User: The target is a spore coat protein from Bacillota.

Target sequence: MNLSTKEVNYLKDHLSWELAAAKKCYNHGQQCQDQKLSQLLDDIGRMHQENFVDILNYVNQKAKEV

Starting antibody Fv, numbered sequentially along each chain: VH: QVQLQESGPGLVKPSETLSLTCTVSGGSISSSRYWWGWIRQPPGKGLEWIGSILGSEFTIYNPSLKSRVTISVDTSKNQFSLKMNSMTAADTAVYYCARFDGSDIDGWPWLLLQYVQYWGQGTLVTVSS VL: QSALTQPPSVSGAPGQRVAISCTGSSANIGGGNFVHWYQQLPRTAPKLLIYGNDQRASGVPDRFSGSQSGTSASLVITGLQPEDEADYFCQSWDDSLDALVFGTGTKVTVL

Structure prediction before any mutation:
């Protein structure tokens, strides 16, 4: 089952957002003096990285099926 | 261990398209583990990042060049390529292909485009009539 | 203007200490983006020297060290040797330009 052009564009946009969010969480987490906030940002950033990888893998799998 | 080798024409006419290929040995470009990309250096000047690709499908480009640049992957040949349209004399430079790394001790944030771990030897591209 | 500015040149005698500054802004180094450093010997490709502000790449002598403070970073070479004569570039990410950026470069001359 093929993805529409709109669906492909949505996924590419989402990938960009997850990458940016992961970067910001990591960068801000490294700057925090509050250790609990730093750990929270690190946890959130890792979740964004996992989301990015999951979406990217799905996109790559669909490209091979076409 | 990982080696990168640029190939392509050394001379390009103004307004034409540059096409360069980077052949990778000692590692796979389709692993989605590393960013692969291109950096250029005008003679006697500094370095400019052109763009990078993660795996075979996800690209990011320097916004100053994005409108005329395409980076793509040929997994069957373990190669990635740069295509740059509308070349001018200002684009005369040594072009390097590169593997970027983002890994930390814990494997986070490996996803982030951070630094260049491996550089190709570079290829001079001159834009001249 | 360049996002990361370095002095055009620094010099020192063998055995001396030299420092290379990399001056950025809140859009790059000051936003928490890491600084990395490369050495470029004459007519060769750059080589990674320091990553993550202060981590030496494999095989890099401990007389090279990096640091970051505020919106700036510094590369220090102690015990300067003739083979350290090269161009040195800092590199980071710039949030405003949405790009990976390199410093203007510094030529180190060994007297």

Expert: None of these binders has been made or tested; all structures and outcomes are computed.

User: The first trial puts tyrosine in place of heavy-chain Phe58, arginine in place of heavy-chain Leu111 and alanine in place of light-chain Gly31. Phe58 lies against target Leu15, Ser16, Leu19 and Phe52; Leu111 meets Leu19, Gln49 and Phe52; Gly31's backbone hydrogen-bonds to Gln31. Gain or loss?

Expert: A large predicted loss, so the start remains the reference. No reliable pose emerges. Adding a hydroxyl and a charge to a mostly hydrophobic patch is probably costly.

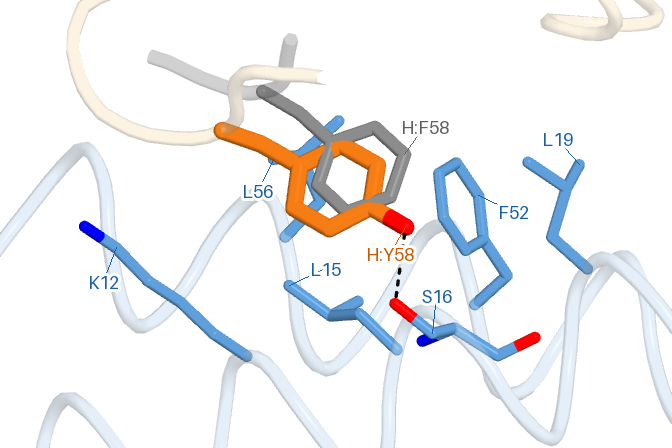
Tyrosine in place of heavy-chain Phe58 near target Leu15 and Phe52, with the old side chain gray, the new orange and the target blue. Each close-up shows one of several predicted models, with close polar atoms joined by dashes; the discussion ignores those that don't recur across predictions.

User: Next come arginine in place of heavy-chain Leu112, which contacts target Lys23 and Tyr26, and glutamate and glycine in place of light-chain Gly30 and Asn33, which graze target Gln31 and Lys23/Asn27 respectively. Worth synthesizing?

Expert: No, predicted binding is far worse, and the placement is uncertain. Arginine may be repelled by target Lys23.

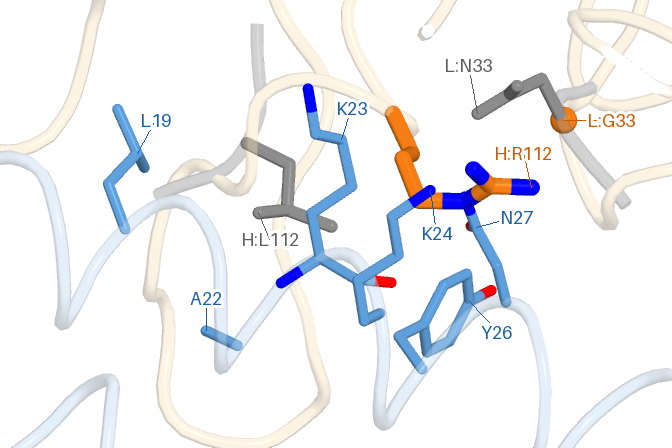
Heavy-chain Arg112 and light-chain Gly33 overlaid on the reference pose near target Lys23 and Tyr26.

User: Does affinity improve with proline in place of heavy-chain Phe58 and leucine in place of heavy-chain Pro109, which rests on target Tyr26?

Expert: No, predicted affinity drops sharply, with no dependable pose. Proline probably cannot fill the ring's space and may distort CDR-H2.

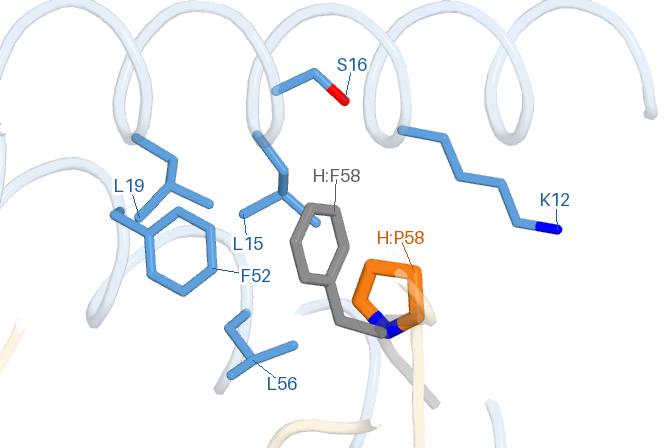
Heavy-chain Pro58 overlaid on the reference pose near target Leu15 and Phe52.

User: Is asparagine in place of both heavy-chain Phe58 and light-chain Asp95, which lacks a steady target contact, a gain or a loss?

Expert: The models show a large loss and no settled complex. Suspicion falls on position 58, where a small polar amide would cover the target's leucines poorly.

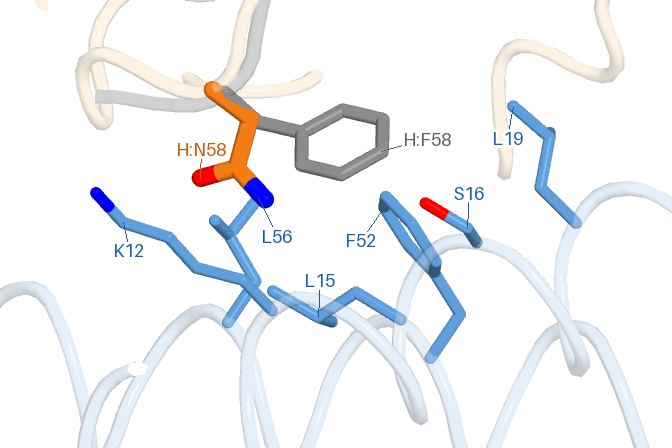
Heavy-chain Asn58 overlaid on the reference pose near target Leu15 and Leu19.

User: Are threonine in place of heavy-chain Ser56 and leucine in place of heavy-chain Trp108 worth making? Ser56 skims target Asn60; Trp108 spans Ala22, Tyr26, Gly45, Arg46 and Gln49 and hydrogen-bonds to Asp42.

Expert: No, binding is predicted to weaken, and the pose is unclear. Leucine lacks tryptophan's breadth and hydrogen-bond donor, which may explain it.

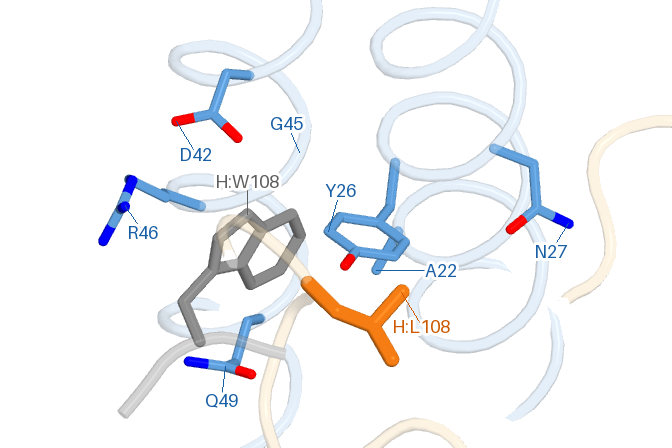
Heavy-chain Leu108 overlaid on the reference pose near target Tyr26 and Asp42.

User: Does affinity rise with tryptophan, leucine and lysine in place of heavy-chain Leu54, Trp108 and Pro109? Leu54 sits against target Phe52 and Leu56, and the other two share Tyr26.

Expert: No, computed affinity falls steeply, without a trustworthy pose. Position 54 may become crowded while CDR-H3 loses a broad contact surface.

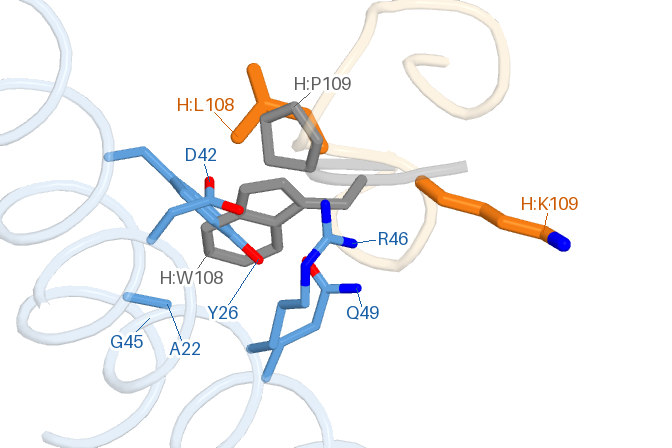
Heavy-chain Leu108 and Lys109 near target Tyr26 and Arg46.

User: Now valine in place of heavy-chain Glu57, which brushes target Asn60 and Ala63, and alanine in place of light-chain Gly31, the partner of target Gln31. Gain or loss?

Expert: A predicted gain, making this the reference. Val57 nestles against target Val59, and Ala31's backbone bonds to target Asn27. Trading a loosely engaged charge for hydrophobic contact plausibly helps, though either change could be responsible.

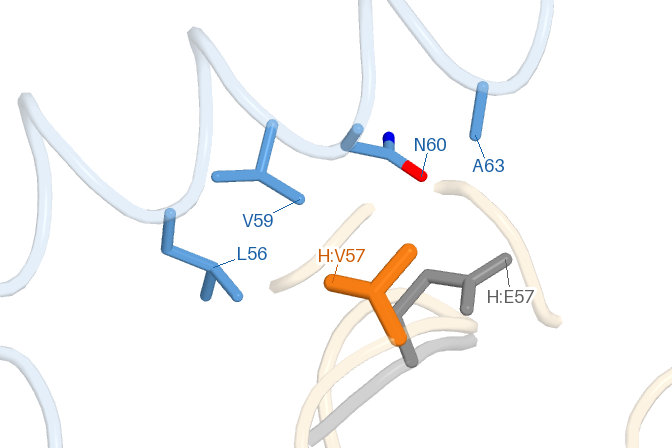
Valine in place of heavy-chain Glu57 near target Val59 and Asn60.

User: Consider threonine and lysine in place of heavy-chain Gly107 and Trp108, plus glutamine in place of light-chain Asn33. Gly107's backbone bonds to target Gln49, Trp108 covers the Tyr26 patch, and Asn33 now bonds to Asn27. Worth synthesizing?

Expert: No, modelled binding is worse. Thr107 holds no steady contact, Lys108 makes only a backbone bond to target Arg46, and Gln33 scarcely reaches the target. Contacts from heavy-chain Pro109 and light-chain Ala31 also vanish, suggesting both loops loosen.

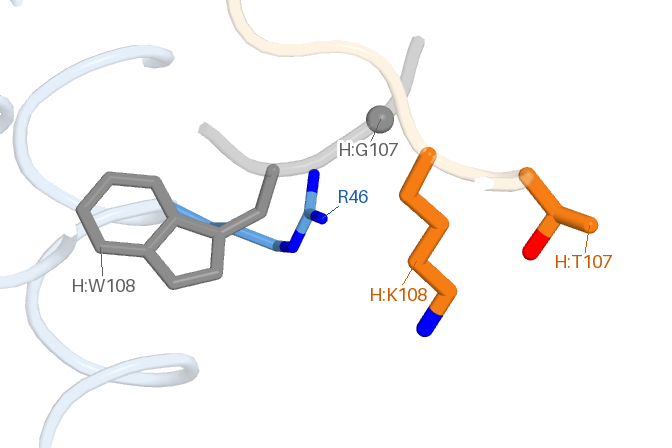
Heavy-chain Thr107 and Lys108 near target Arg46, with the old binder overlaid on the new pose.

User: Do leucine and lysine in place of heavy-chain Ser30 and Gly55 improve affinity? The old residues only graze target Lys64 and Asn60, respectively.

Expert: No, predicted affinity drops greatly. Leu30 finds no steady partner. Lys55 meets target Leu56 and Asn60 and bonds to Asn57, while heavy-chain Ser32 loses its own bond to Asn57. The contacts don't explain so large a drop; the loop may need glycine's flexibility.

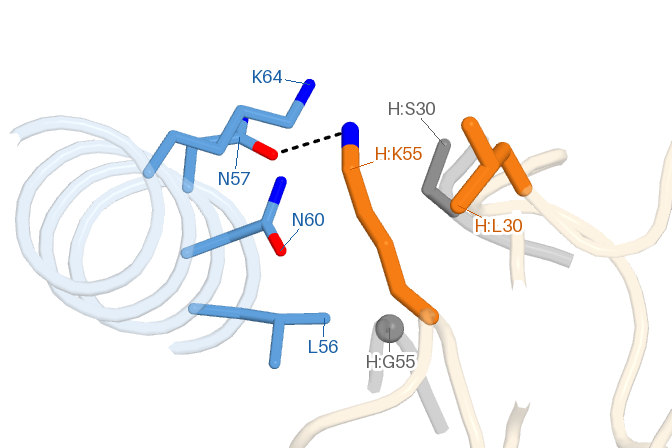
Heavy-chain Leu30 and Lys55 near target Asn57, Asn60 and Lys64.

User: Take proline in place of heavy-chain Gly55, with glutamine and lysine in place of light-chain Gly32 and Phe34. The glycines skim target Asn60 and Asn27/Gln31 respectively, and Phe34 leans on Tyr26. Gain or loss?

Expert: A large computed loss, with no convincing pose. Replacing two glycines may strain the loops, and an aromatic contact goes too.

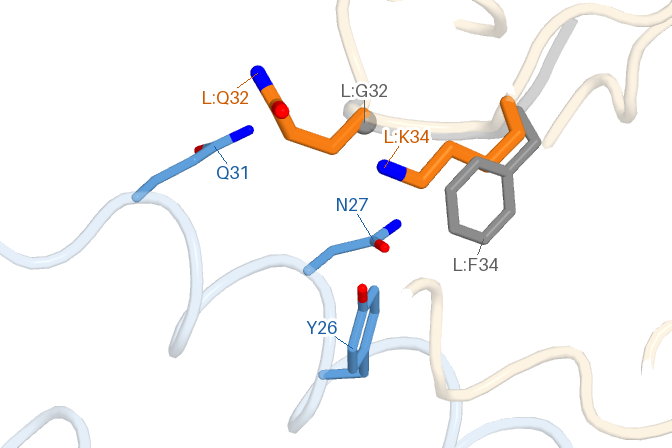
Light-chain Gln32 and Lys34 overlaid on the reference pose near target Tyr26 and Asn27.

User: Is arginine in place of both heavy-chain Ser30 and Ser56, lightly touching target Lys64 and Asn60, worth making?

Expert: No, it is expected to bind far worse, and its position is unresolved. Two bulky cations near target Lys64 may be unwelcome.

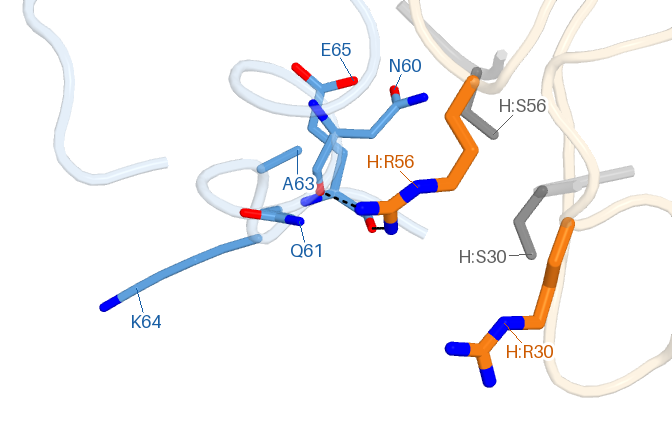
Heavy-chain Arg30 and Arg56 near target Asn60 and Lys64.

User: Does affinity improve with threonine and lysine in place of heavy-chain Ser30 and Leu54, and leucine in place of light-chain Phe34? The old residues meet target Lys64, Phe52/Leu56 and Tyr26, respectively.

Expert: No, predicted affinity declines. Thr30 brushes target Asn60, Lys54 keeps leucine's partners, and Leu34 hardly reaches Tyr26. Heavy-chain Trp110 loses a backbone bond to target Gln49, and light-chain Asp95 a salt bridge to Lys24. A charge against hydrophobic residues and thinner packing are plausible causes.

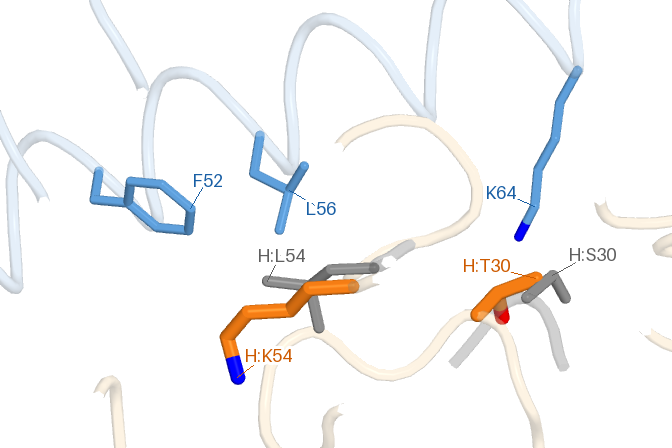
Heavy-chain Thr30 and Lys54 near target Phe52, Leu56 and Lys64.

User: Next, tryptophan and glycine in place of heavy-chain Leu54 and Leu111, both touching target Phe52, and glutamine in place of light-chain Gly30, grazing target Gln31. Gain or loss?

Expert: A large predicted loss, lacking a credible pose. Glycine probably leaves a cavity beside target Leu19 and Phe52, while tryptophan may overfill its site.

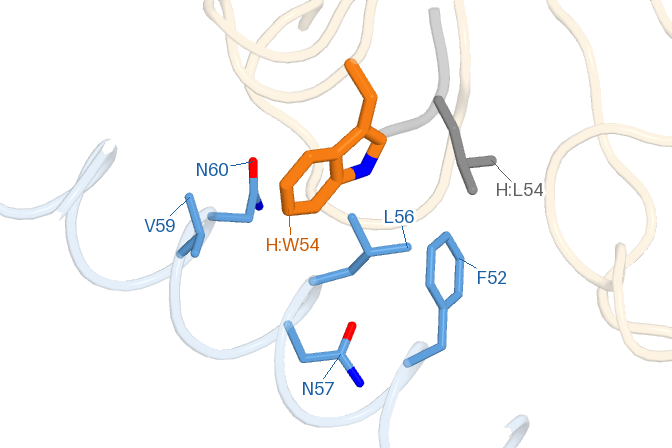
Tryptophan in place of heavy-chain Leu54 near target Phe52 and Leu56.

User: Are threonine and isoleucine in place of heavy-chain Ser32 and Leu111 worth synthesizing? Ser32 bonds to target Asn57; Leu111 contacts Leu19, Gln49 and Phe52.

Expert: Yes, predicted binding improves, and this becomes the reference. Thr32 rests on target Leu56; Ile111 keeps leucine's partners and adds a backbone bond to Gln49. These beta-branched side chains may fit more snugly, though their contributions can't be separated.

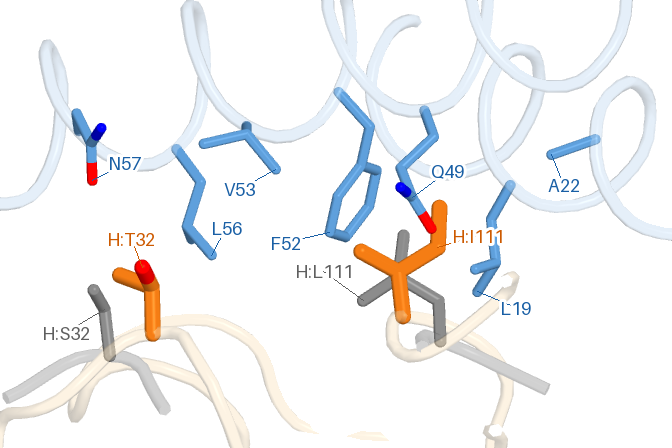
Heavy-chain Thr32 and Ile111 near target Leu19, Gln49 and Leu56.

User: Does affinity rise with leucine in place of heavy-chain Val57, and glutamate and tyrosine in place of light-chain Asn33 and Phe34? The old residues engage target Val59, Asn27 and Tyr26, respectively.

Expert: No, modelled affinity falls sharply. Leu57 adds target Leu56, Glu33 swaps the Asn27 bond for a salt bridge with Lys23, and Tyr34 stays on Tyr26. Heavy-chain Trp110 stops packing against target Gln49, but other contacts appear, so the size of the loss is unexplained.

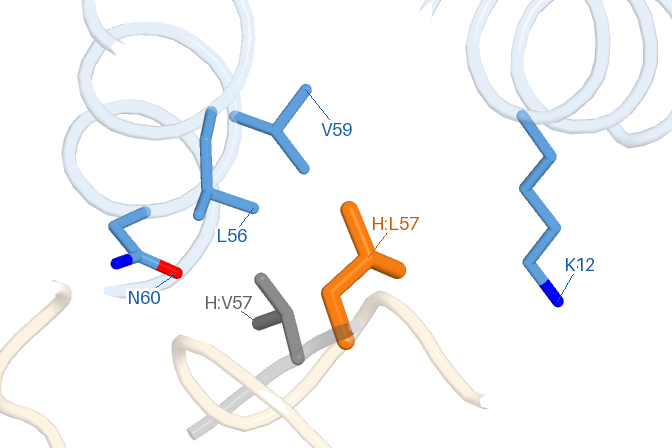
Leucine in place of heavy-chain Val57 near target Leu56 and Val59.

User: Now tryptophan and histidine in place of heavy-chain Thr32, on target Leu56, and Phe58, on Leu15, Ser16 and Phe52. Gain or loss?

Expert: A large predicted loss, with no reliable placement. Tryptophan may be too bulky there, and histidine too polar.

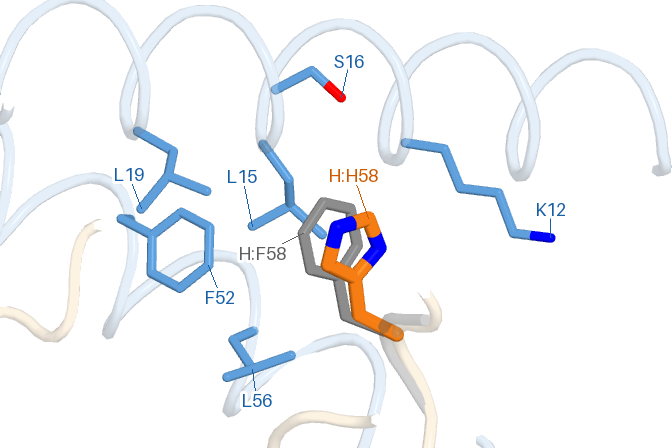
Heavy-chain His58 overlaid on the reference pose near target Leu15 and Phe52.

User: Are isoleucine and leucine in place of heavy-chain Pro109, on target Tyr26, and Ile111, on Leu19, Gln49 and Phe52, worth making?

Expert: No, computed binding is worse. Ile109 merely keeps Tyr26, while Leu111 loses Leu19 and the backbone bond to Gln49. That hints that isoleucine fits position 111 better.

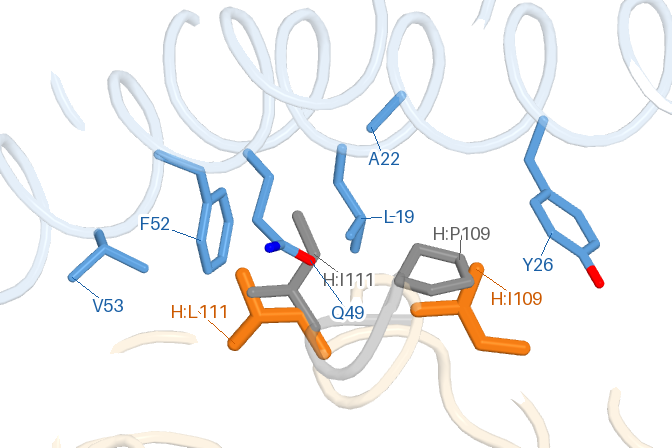
Heavy-chain Ile109 and Leu111 near target Leu19, Tyr26 and Gln49.

User: Does affinity improve with isoleucine and tyrosine in place of heavy-chain Leu54 and Pro109, and aspartate in place of light-chain Asn33? The old residues engage target Phe52/Leu56, Tyr26 and Asn27, respectively.

Expert: Yes, predicted affinity improves, giving a new reference. Ile54 keeps leucine's partners. Tyr109 spreads over target Ala22, Tyr26, Gly45 and Arg46 and bonds to Asp42's backbone, taking over much of heavy-chain Trp108's original role. Asp33 adds a salt bridge to target Lys23 while retaining Asn27, which the longer glutamate did not. Any of these may contribute.

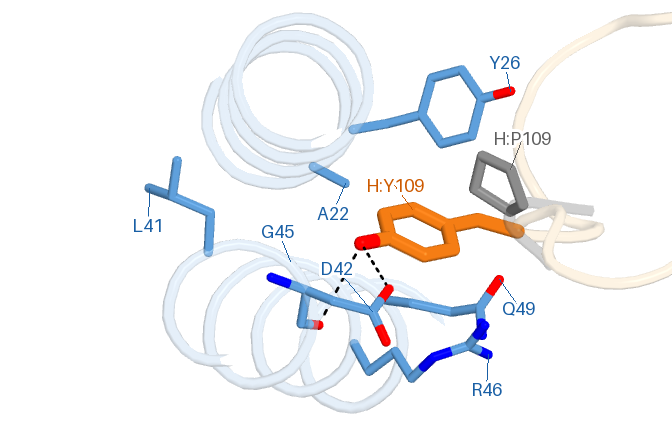
Tyrosine in place of heavy-chain Pro109 near target Tyr26, Asp42 and Arg46.

User: Which design is best overall?

Expert: That last one, predicted to bind far better than the start, with a confidently modelled interface. It carries heavy-chain Thr32, Ile54, Val57, Tyr109 and Ile111, and light-chain Ala31 and Asp33.

Final sequence: VH: QVQLQESGPGLVKPSETLSLTCTVSGGSISSTRYWWGWIRQPPGKGLEWIGSIIGSVFTIYNPSLKSRVTISVDTSKNQFSLKMNSMTAADTAVYYCARFDGSDIDGWYWILLQYVQYWGQGTLVTVSS VL: QSALTQPPSVSGAPGQRVAISCTGSSANIGAGDFVHWYQQLPRTAPKLLIYGNDQRASGVPDRFSGSQSGTSASLVITGLQPEDEADYFCQSWDDSLDALVFGTGTKVTVL

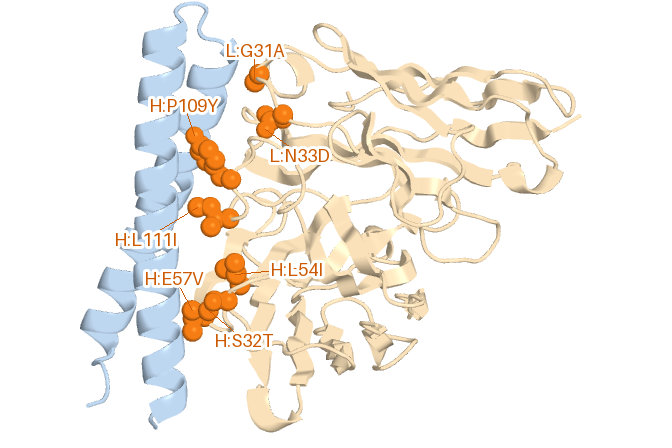
The whole final complex, target pale blue and binder pale orange, with side chains that differ from the start as orange spheres.

User: What does this target want from a binder?

Expert: The predictions favor hydrophobic cover for the target's helical face at Leu15, Leu19, Phe52, Leu56 and Val59: phenylalanine at heavy-chain 58, and compact branched residues at heavy-chain 32, 54, 57 and 111. They favor aromatics at heavy-chain 108 and 109 around target Tyr26, with heavy-chain Trp110 and Ile111 making backbone bonds to target Gln49. Target Lys23 suits packing from heavy-chain Leu112 and light-chain Trp93, plus short acidic partners at light-chain 33 and 95.

Every trial that added lysine or arginine, or replaced heavy-chain Phe58, Gly55 or Trp108 or light-chain Phe34, fared worse, as did those with tryptophan at heavy-chain 32 or 54. Because changes always came in groups, these are patterns to avoid rather than isolated effects.